Mutating a minibinder against the chaperone TorD

The target was TorD, a chaperone protein from Pasteurella multocida. Its binding site was a mostly helical surface, with aromatic and aliphatic side chains bordered by polar and charged ones.

Target sequence: MMPFSREERQFVYTWLSNMLGHELSASQLAQYQQGLFDDFFAFLTEQGFQAQVEGIQQQLQQLKTVELAHLELAADYTQLFLLDGSSSALPYASVYLPEAQLTCHFTFLEALLVRFQLQLNRDKPEPSDHLCVYLELLRQLAEVDDMKTYRQLIQDALLPWLLPFNDKVQRVKTRTTFYQQVVVLLILLLQADCQN

Starting minibinder, 93 residues: MKEEVKELVEEYKELLLKKSPMLAKFFIFIVKELEKSLSDEDLKKIFEVAEKKAKKKGSPGNKSLVAFEIMLNFISDPDGLRKYLEEELEKDQ

Predicted complex (target, then binder):
């Protein structure tokens, strides 16, 4: 398990959810390029993620010479995550899990959603098996220091579908490798954090 | 920045520092970036909303992380932040 404080762990999942939950705006891209997140990237480097941080920073640096660079990233995000399942790596557990496992999987997930009052009863509810739902649950479990359930969620519910998800992410042709690097960072973090 | 707001920023920085030197340093940098587009009143509202949300969740000690995350979520969208803060403060009524 990574030697993160509870607050550091919560922040890392908030950051990953923001990176993968929607495309970066022009302003957000500029802020990364201006070094706003350099202290955080230095922290991740110190924690053993140097290769992933360098890969992300190389993409950010290369984008400095691209006119309308945020549109290149938006196109990558769309190609990776928003088209149909034949074209994109859709970030939903039910896309990758065998049908025989879905009832047990959703029973477990629903119990956590009820526990943390993460009800999806809005006019436009997200499906309950979107990647960012799991990241929010990990954030909540870290906040209350339920590290047994935290590791169980990673090992039993998240990684089994994230591995085939990542395989597809790596096969999608994109303009940059920015989001692919973020997904690799997520998986390496989760693998390290589910260890006793 | 008025002295009252500087004292709040220092209080929240110290709360984060107890948890993470990295988050405390990052928080101060983010506050400096937000000052360019936000008034002292806007900054006070962030801290007020963060304290309210942390208390409602039963984790009042988490208010500094809540404030920091609000700042990051809206760092590029000061008009959206002002709207969000008004909505959150109205929920008390």
């Amino acid at each position: 398990m990574m030697p993160f404080s509870r607050e550091e762990r919560q922040f890392v999942y908030t950051w990953l959810s923001n990176m993968l939950g929607h495309e970066l705006s022009a302003s957000q891209l500029a802020q990364y390029q201006q070094g706003l997140f350099d202290d955080f990237f230095a922290f991740l480097t110190e924690q053993g993620f140097q290769a992933q941080v360098e890969g992300i920073q190389q993409q950010l640096q290369q984008l400095k010479t691209v006119e309308l660079a945020h549109l290149e990233l938006a196109a990558d995000y769309t190609q990776l995550f928003l088209l149909d399942g034949s074209s994109s790596a859709l970030p939903y557990a039910s896309v990758y899990l065998p049908e025989a496992q879905l009832t047990c999987h959703f029973t477990f997930l629903e119990a956590l959603l009820v526990r943390f009052q993460l009800q999806l009863n809005r006019d436009k509810p997200e499906p309950s098996d979107h990647l960012c739902v799991y990241l929010e649950l990990l954030r909540q479990l870290a906040e209350v220091d339920d590290m047994k359930t935290y590791r169980q969620l990673i090992q039993d519910a998240l990684l089994p579908w994230l591995l085939p998800f990542n395989d597809k992410v790596q096969r999608v042709k994109t303009r940059t490798t920015f989001y692919q690097q973020v997904v690799v960072l997520l998986i390496l973090l989760l693998q390290a954090d589910c260890q006793n | 920045m008025k002295e009252e707001v500087k004292e709040l920023v220092e209080e929240y920085k110290e709360l984060l520092l107890k948890k993470s030197p990295m988050l405390a340093k990052f928080f101060i940098f983010i506050v400096k970036e937000l000052e360019k587009s936000l008034s002292d009143e806007d900054l006070k509202k962030i801290f007020e909303v963060a304290e309210k949300k942390a208390k409602k969740k039963g984790s009042p000690g988490n208010k500094s992380l809540v404030a920091f995350e609000i700042m990051l979520n809206f760092i590029s969208d000061p008009d959206g932040l002002r709207k969000y803060l008004e909505e959150e403060l109205e929920k008390d009524q």

At the start, the binder's second and fourth helices covered target Phe11, Leu36, Phe37, Phe40 and Phe43, while polar contacts reached target residues including Glu8, Gln31, Asp39 and Glu143. Each candidate was made by mutating the best design so far and was then compared with it. All structures and binding effects described here came from computation, not from measurement.

1. Mutating binder asparagine 62 to glycine and isoleucine 75 to tyrosine was likely a large setback. In a binder loop, Tyr75 kept the old contact with target Gln31 and added Leu36. In the fourth helix, however, Gly62 lost the hydrogen bond to target Glu143, which also lost its salt bridge to binder Lys57. Glycine can destabilize a helix, but the two mutations were not tested apart, so neither could be singled out. Both were dropped.

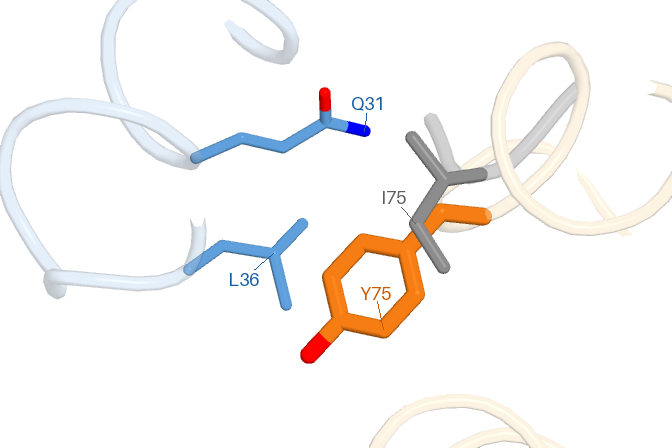
Isoleucine 75 (gray) to tyrosine (orange), with target Gln31 and Leu36 (blue). Only one of the repeated predictions is pictured each time, with dashes for its possible hydrogen bonds; a bond that most other predictions lack is treated as absent in the text.

2. As for glutamate 69 to asparagine, in the fourth helix, the binder was predicted to bind about as well as before. Glu69 had formed a hydrogen bond with target Thr14 and a salt bridge with target Arg139, whereas Asn69 only grazed target Phe11 and Thr14. Those polar bonds may have offered little net benefit, since water competes for such groups. The starting design was retained.

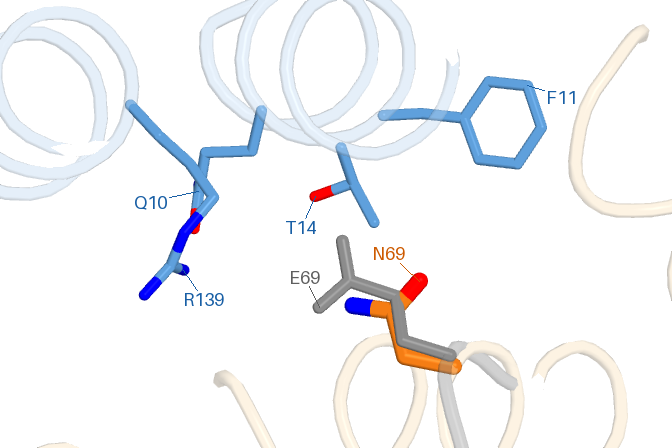
Glutamate 69 to asparagine, with target Gln10, Phe11, Thr14 and Arg139.

3. Per the model, binding moved neither up nor down after binder isoleucine 75 to aspartate and serine 76 to histidine. Loop position 75 shifted its contact from target Gln31 to Ser27, while His76 preserved serine's hydrogen bond to target Gln31 and also rested against it. The loop appeared to tolerate this polar pair, but neither mutation was kept.

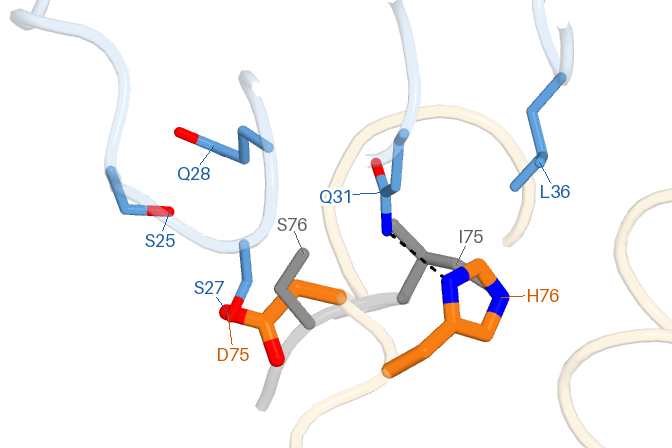
Isoleucine 75 to aspartate and serine 76 to histidine, with target Ser27, Gln28 and Gln31.

4. Phenylalanine 29 to alanine, in the binder's second helix, was likely an improvement. The ring had lain against target Leu36, which alanine hardly reached, but target Gln31 gained hydrogen bonds with binder Glu33 and, through a backbone contact, binder Ile75. Removing bulk may have let the neighboring residues settle more favorably. This candidate became the best design so far.

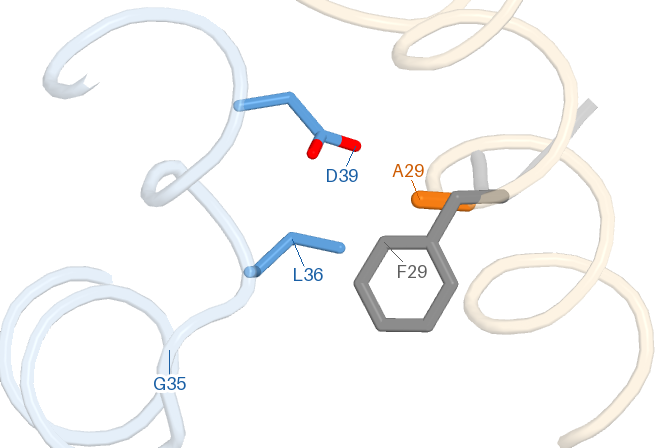
Phenylalanine 29 to alanine, with target Gly35, Leu36 and Asp39.

5. With lysine 19 to glutamine, in the first helix, the binder ended up with about the same predicted affinity. Gln19 gave up a salt bridge to target Glu7, but still leaned on that residue and kept the backbone hydrogen bond to target Ser5. The positive charge therefore seemed dispensable. The mutation was not carried forward.

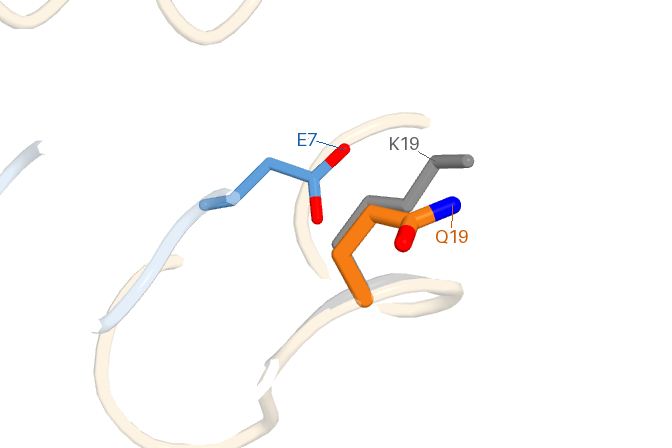
Lysine 19 to glutamine, with target Glu7.

6. Computed binding also held level after binder lysine 19 to asparagine. The shorter amide likewise maintained the contacts with target Ser5 and Glu7, apart from the salt bridge. A backbone hydrogen bond can survive a change of side chain, which may explain the tolerance here. Lys19 stayed.

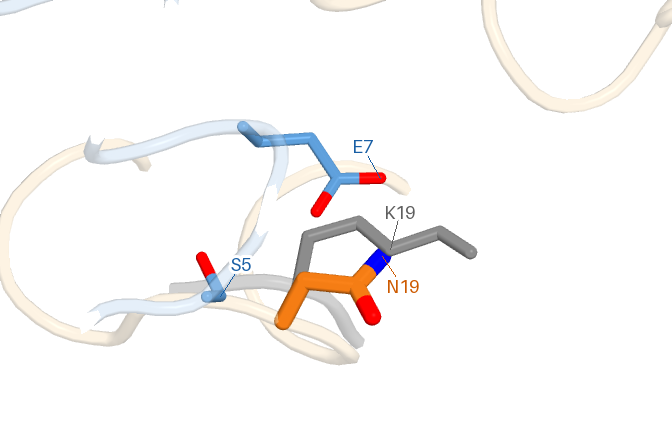
Lysine 19 to asparagine, with target Ser5 and Glu7.

7. Isoleucine 30 to phenylalanine, in the binder's second helix, was likely a gain. Isoleucine had touched only target Leu36, while the ring reached Phe37 as well. Binder Leu72 also picked up contacts with target Thr14 and Trp15, suggesting a closer fit across the hydrophobic patch. Phe30 joined Ala29 in the best design so far.

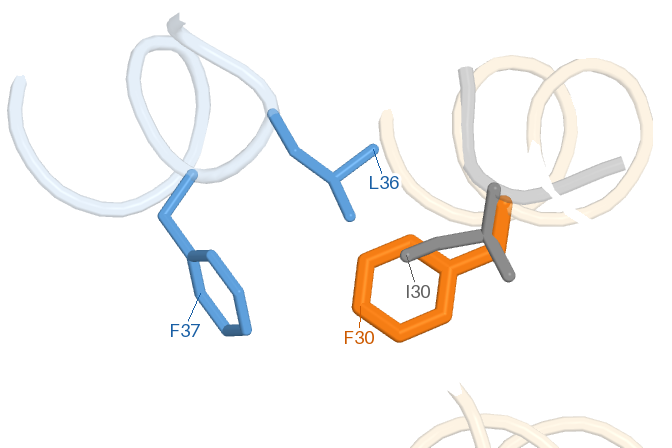
Isoleucine 30 to phenylalanine, with target Leu36 and Phe37.

8. As for phenylalanine 68 to leucine, in the fourth helix, the binder was expected to bind much as before. Both side chains sat against target Phe11, so a nonpolar contact apparently sufficed without a second aromatic ring. Elsewhere, the salt bridge from binder Lys25 to target Asp39 disappeared. The mutation was set aside.

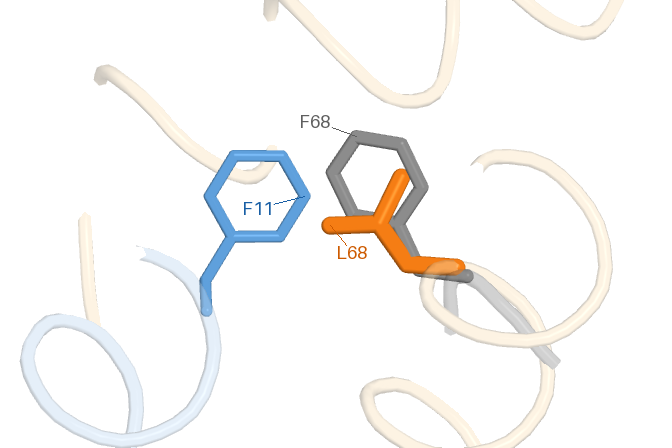
Phenylalanine 68 to leucine, with target Phe11.

9. Modelled binding after lysine 57 to valine, in the binder's third helix, neither rose nor fell. Lysine had paired with target Glu143 but also lay near the like charge of target Arg139, and valine made no lasting contact. Losing an attraction and a repulsion together may have evened out, and binder Ser59 supplied a new hydrogen bond to target Glu143. Lys57 remained.

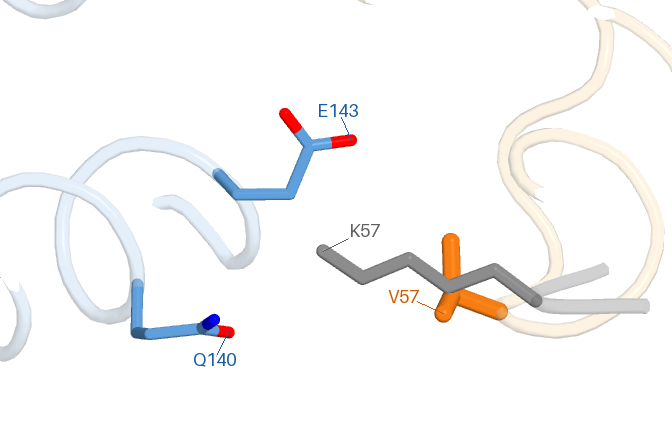
Lysine 57 to valine, with target Gln140 and Glu143.

10. Binder serine 76 to leucine was likely a setback. Either residue at this loop position touched target Ser27 and Gln28, so the direct contacts did not explain the result. The backbone hydrogen bond between binder Ile75 and target Gln31 was lost, however, as was the salt bridge between binder Lys19 and target Glu7. Since histidine had been tolerated in the third candidate, leucine's greasiness beside polar residues may have mattered more than its size. Ser76 was kept.

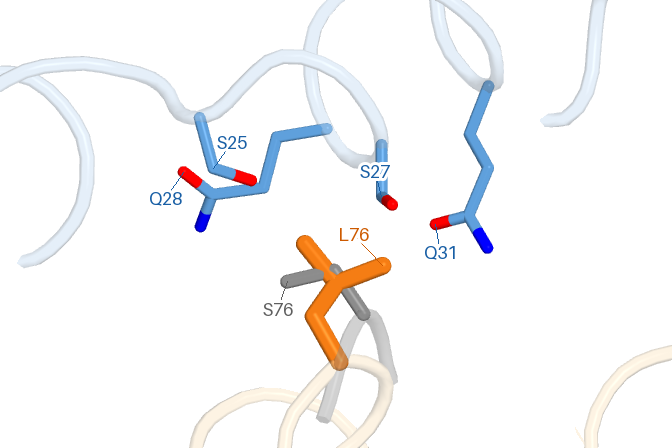
Serine 76 to leucine, with target Ser25, Ser27, Gln28 and Gln31.

11. With leucine 65 to methionine, in the fourth helix, the binder ended up about where it had been in predicted binding. Leucine had contacted target Glu7 and Gln10, while methionine retained only Glu7. Exact packing against these polar residues seemed to matter little, and the best design so far was unchanged.

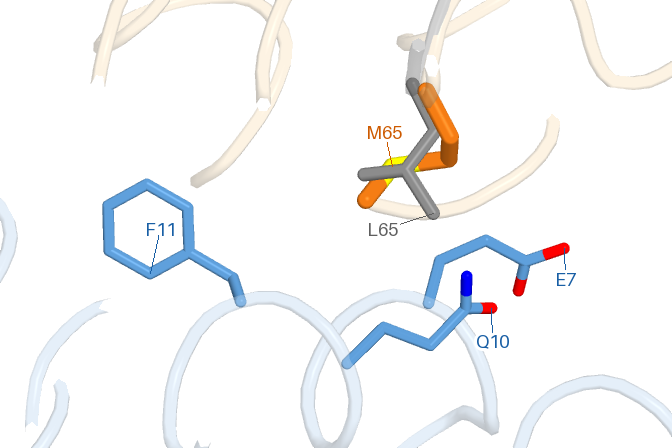
Leucine 65 to methionine, with target Glu7, Gln10 and Phe11.

12. Per the model, methionine 22 to histidine, in the binder's second helix, left binding roughly level. Methionine had spanned target Phe40 and Phe43, but histidine met only Phe43. Binder Phe26 also rearranged, leaving target Phe37 and gaining Asp39 and Phe43, which perhaps offset the loss. The mutation was not adopted.

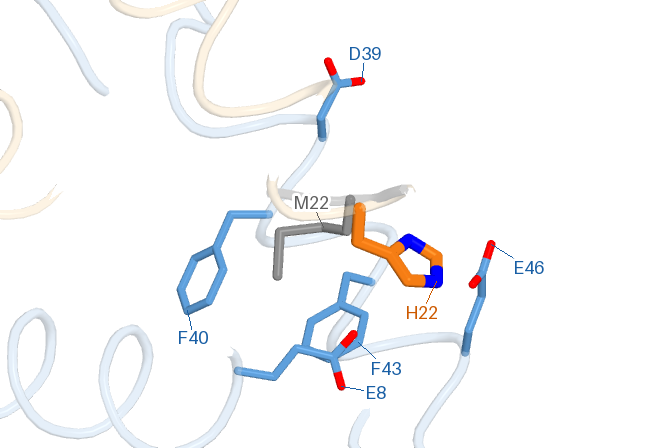
Methionine 22 to histidine, with target Asp39, Phe40 and Phe43.

13. Binder phenylalanine 30 to methionine was likely a wash. Methionine merely brushed target Leu36, where the ring had engaged both Leu36 and Phe37. Among other shifts, binder Phe26 now reached target Leu36 and binder Met22 reached target Phe11, possibly compensating. The earlier gain over isoleucine thus did not appear to require an aromatic ring, although Phe30 stayed in place.

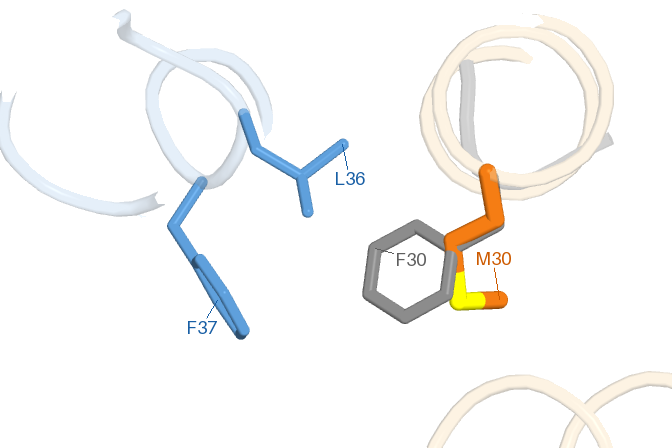
Phenylalanine 30 to methionine, with target Leu36 and Phe37.

14. As for leucine 72 to valine, in the fourth helix, the binder was predicted to bind worse. Leucine had nestled among target Phe11, Thr14, Trp15 and Phe37, and the shorter valine lost the last two. Reach into this hydrophobic recess probably mattered, and valine's lower preference for helices may have added to the cost. Leu72 was retained.

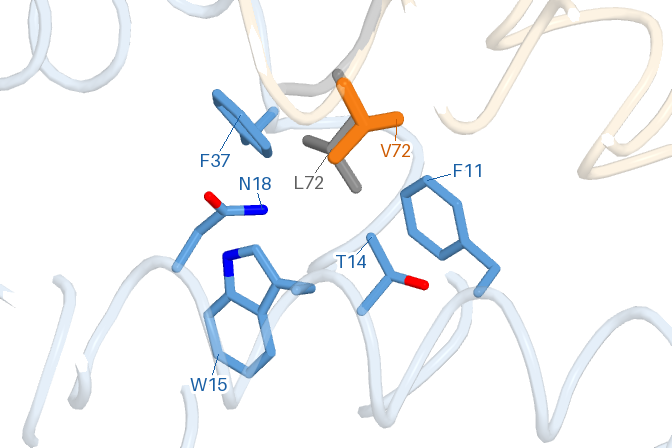
Leucine 72 to valine, with target Phe11, Thr14, Trp15 and Phe37.

15. Computed binding moved upward after binder phenylalanine 26 to leucine and glutamate 69 to isoleucine. In the second helix, Leu26 held on to target Phe11 and Phe40 but let go of Phe37. Ile69 exchanged glutamate's bonds with target Thr14 and Arg139 for packing against target Phe11 and Thr14. Better nonpolar coverage there would fit the lack of gain with asparagine, but neither mutation was tested alone. Both entered the best design so far.

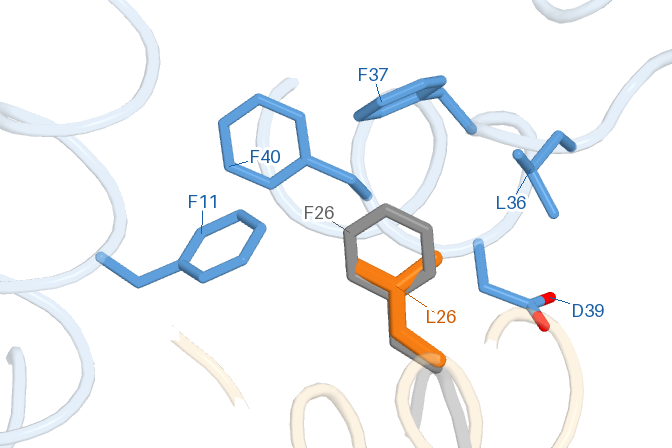
Phenylalanine 26 to leucine, with target Phe11, Phe37 and Phe40.

16. Combining binder lysine 19 to asparagine with leucine 65 to serine likely made little difference. Asn19 preserved the contacts with target Ser5 and Glu7, while Ser65 scarcely reached target Glu7 and Gln10, where leucine had rested. Binder Asn62 switched its hydrogen bond from target Glu143 to Arg6. The result matched the tolerance already seen at both mutated positions, and neither mutation was kept.

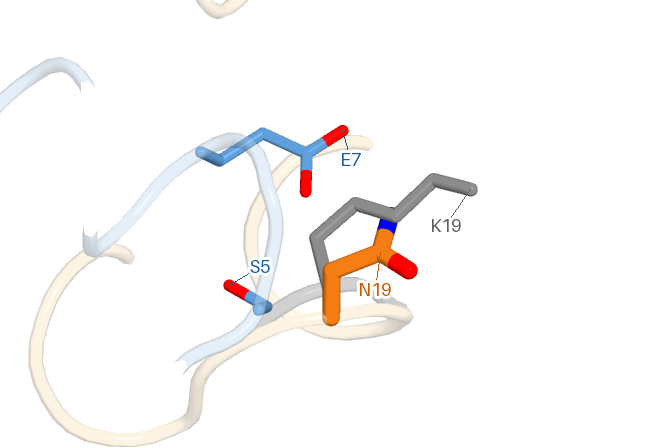
Lysine 19 to asparagine, with target Ser5 and Glu7.

The best design overall was the fifteenth candidate, predicted to bind far better than the start and modelled with a confident interface. It carried phenylalanine 26 to leucine, phenylalanine 29 to alanine, isoleucine 30 to phenylalanine and glutamate 69 to isoleucine.

Final sequence: MKEEVKELVEEYKELLLKKSPMLAKLFIAFVKELEKSLSDEDLKKIFEVAEKKAKKKGSPGNKSLVAFIIMLNFISDPDGLRKYLEEELEKDQ

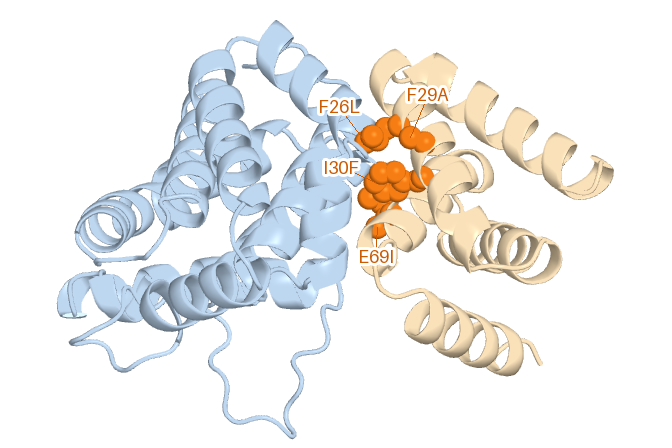
The final complex, with the target in pale blue, the binder in pale orange and the side chains that differ from the start as orange spheres.

Against this target, the predictions favored a nonpolar binder face over target Phe11, Trp15, Leu36, Phe37 and Phe40, built from binder positions 22, 23, 26, 30, 68, 69 and 72. On the binder, they favored the reach of leucine at 72, phenylalanine or methionine at 30, a small alanine beside it at 29, and leucine at 26 paired with isoleucine at 69. Phenylalanine and leucine served about equally at 68, as did methionine and histidine at 22.

Around that core, binder positions 19, 57 and 65 were permissive, and individual salt bridges seemed to count for little. Near target Ser27 and Gln31, the predictions favored keeping binder position 76 polar. They argued against leucine there, valine at 72, a bulky ring at 29, and the combination of glycine at 62 with tyrosine at 75.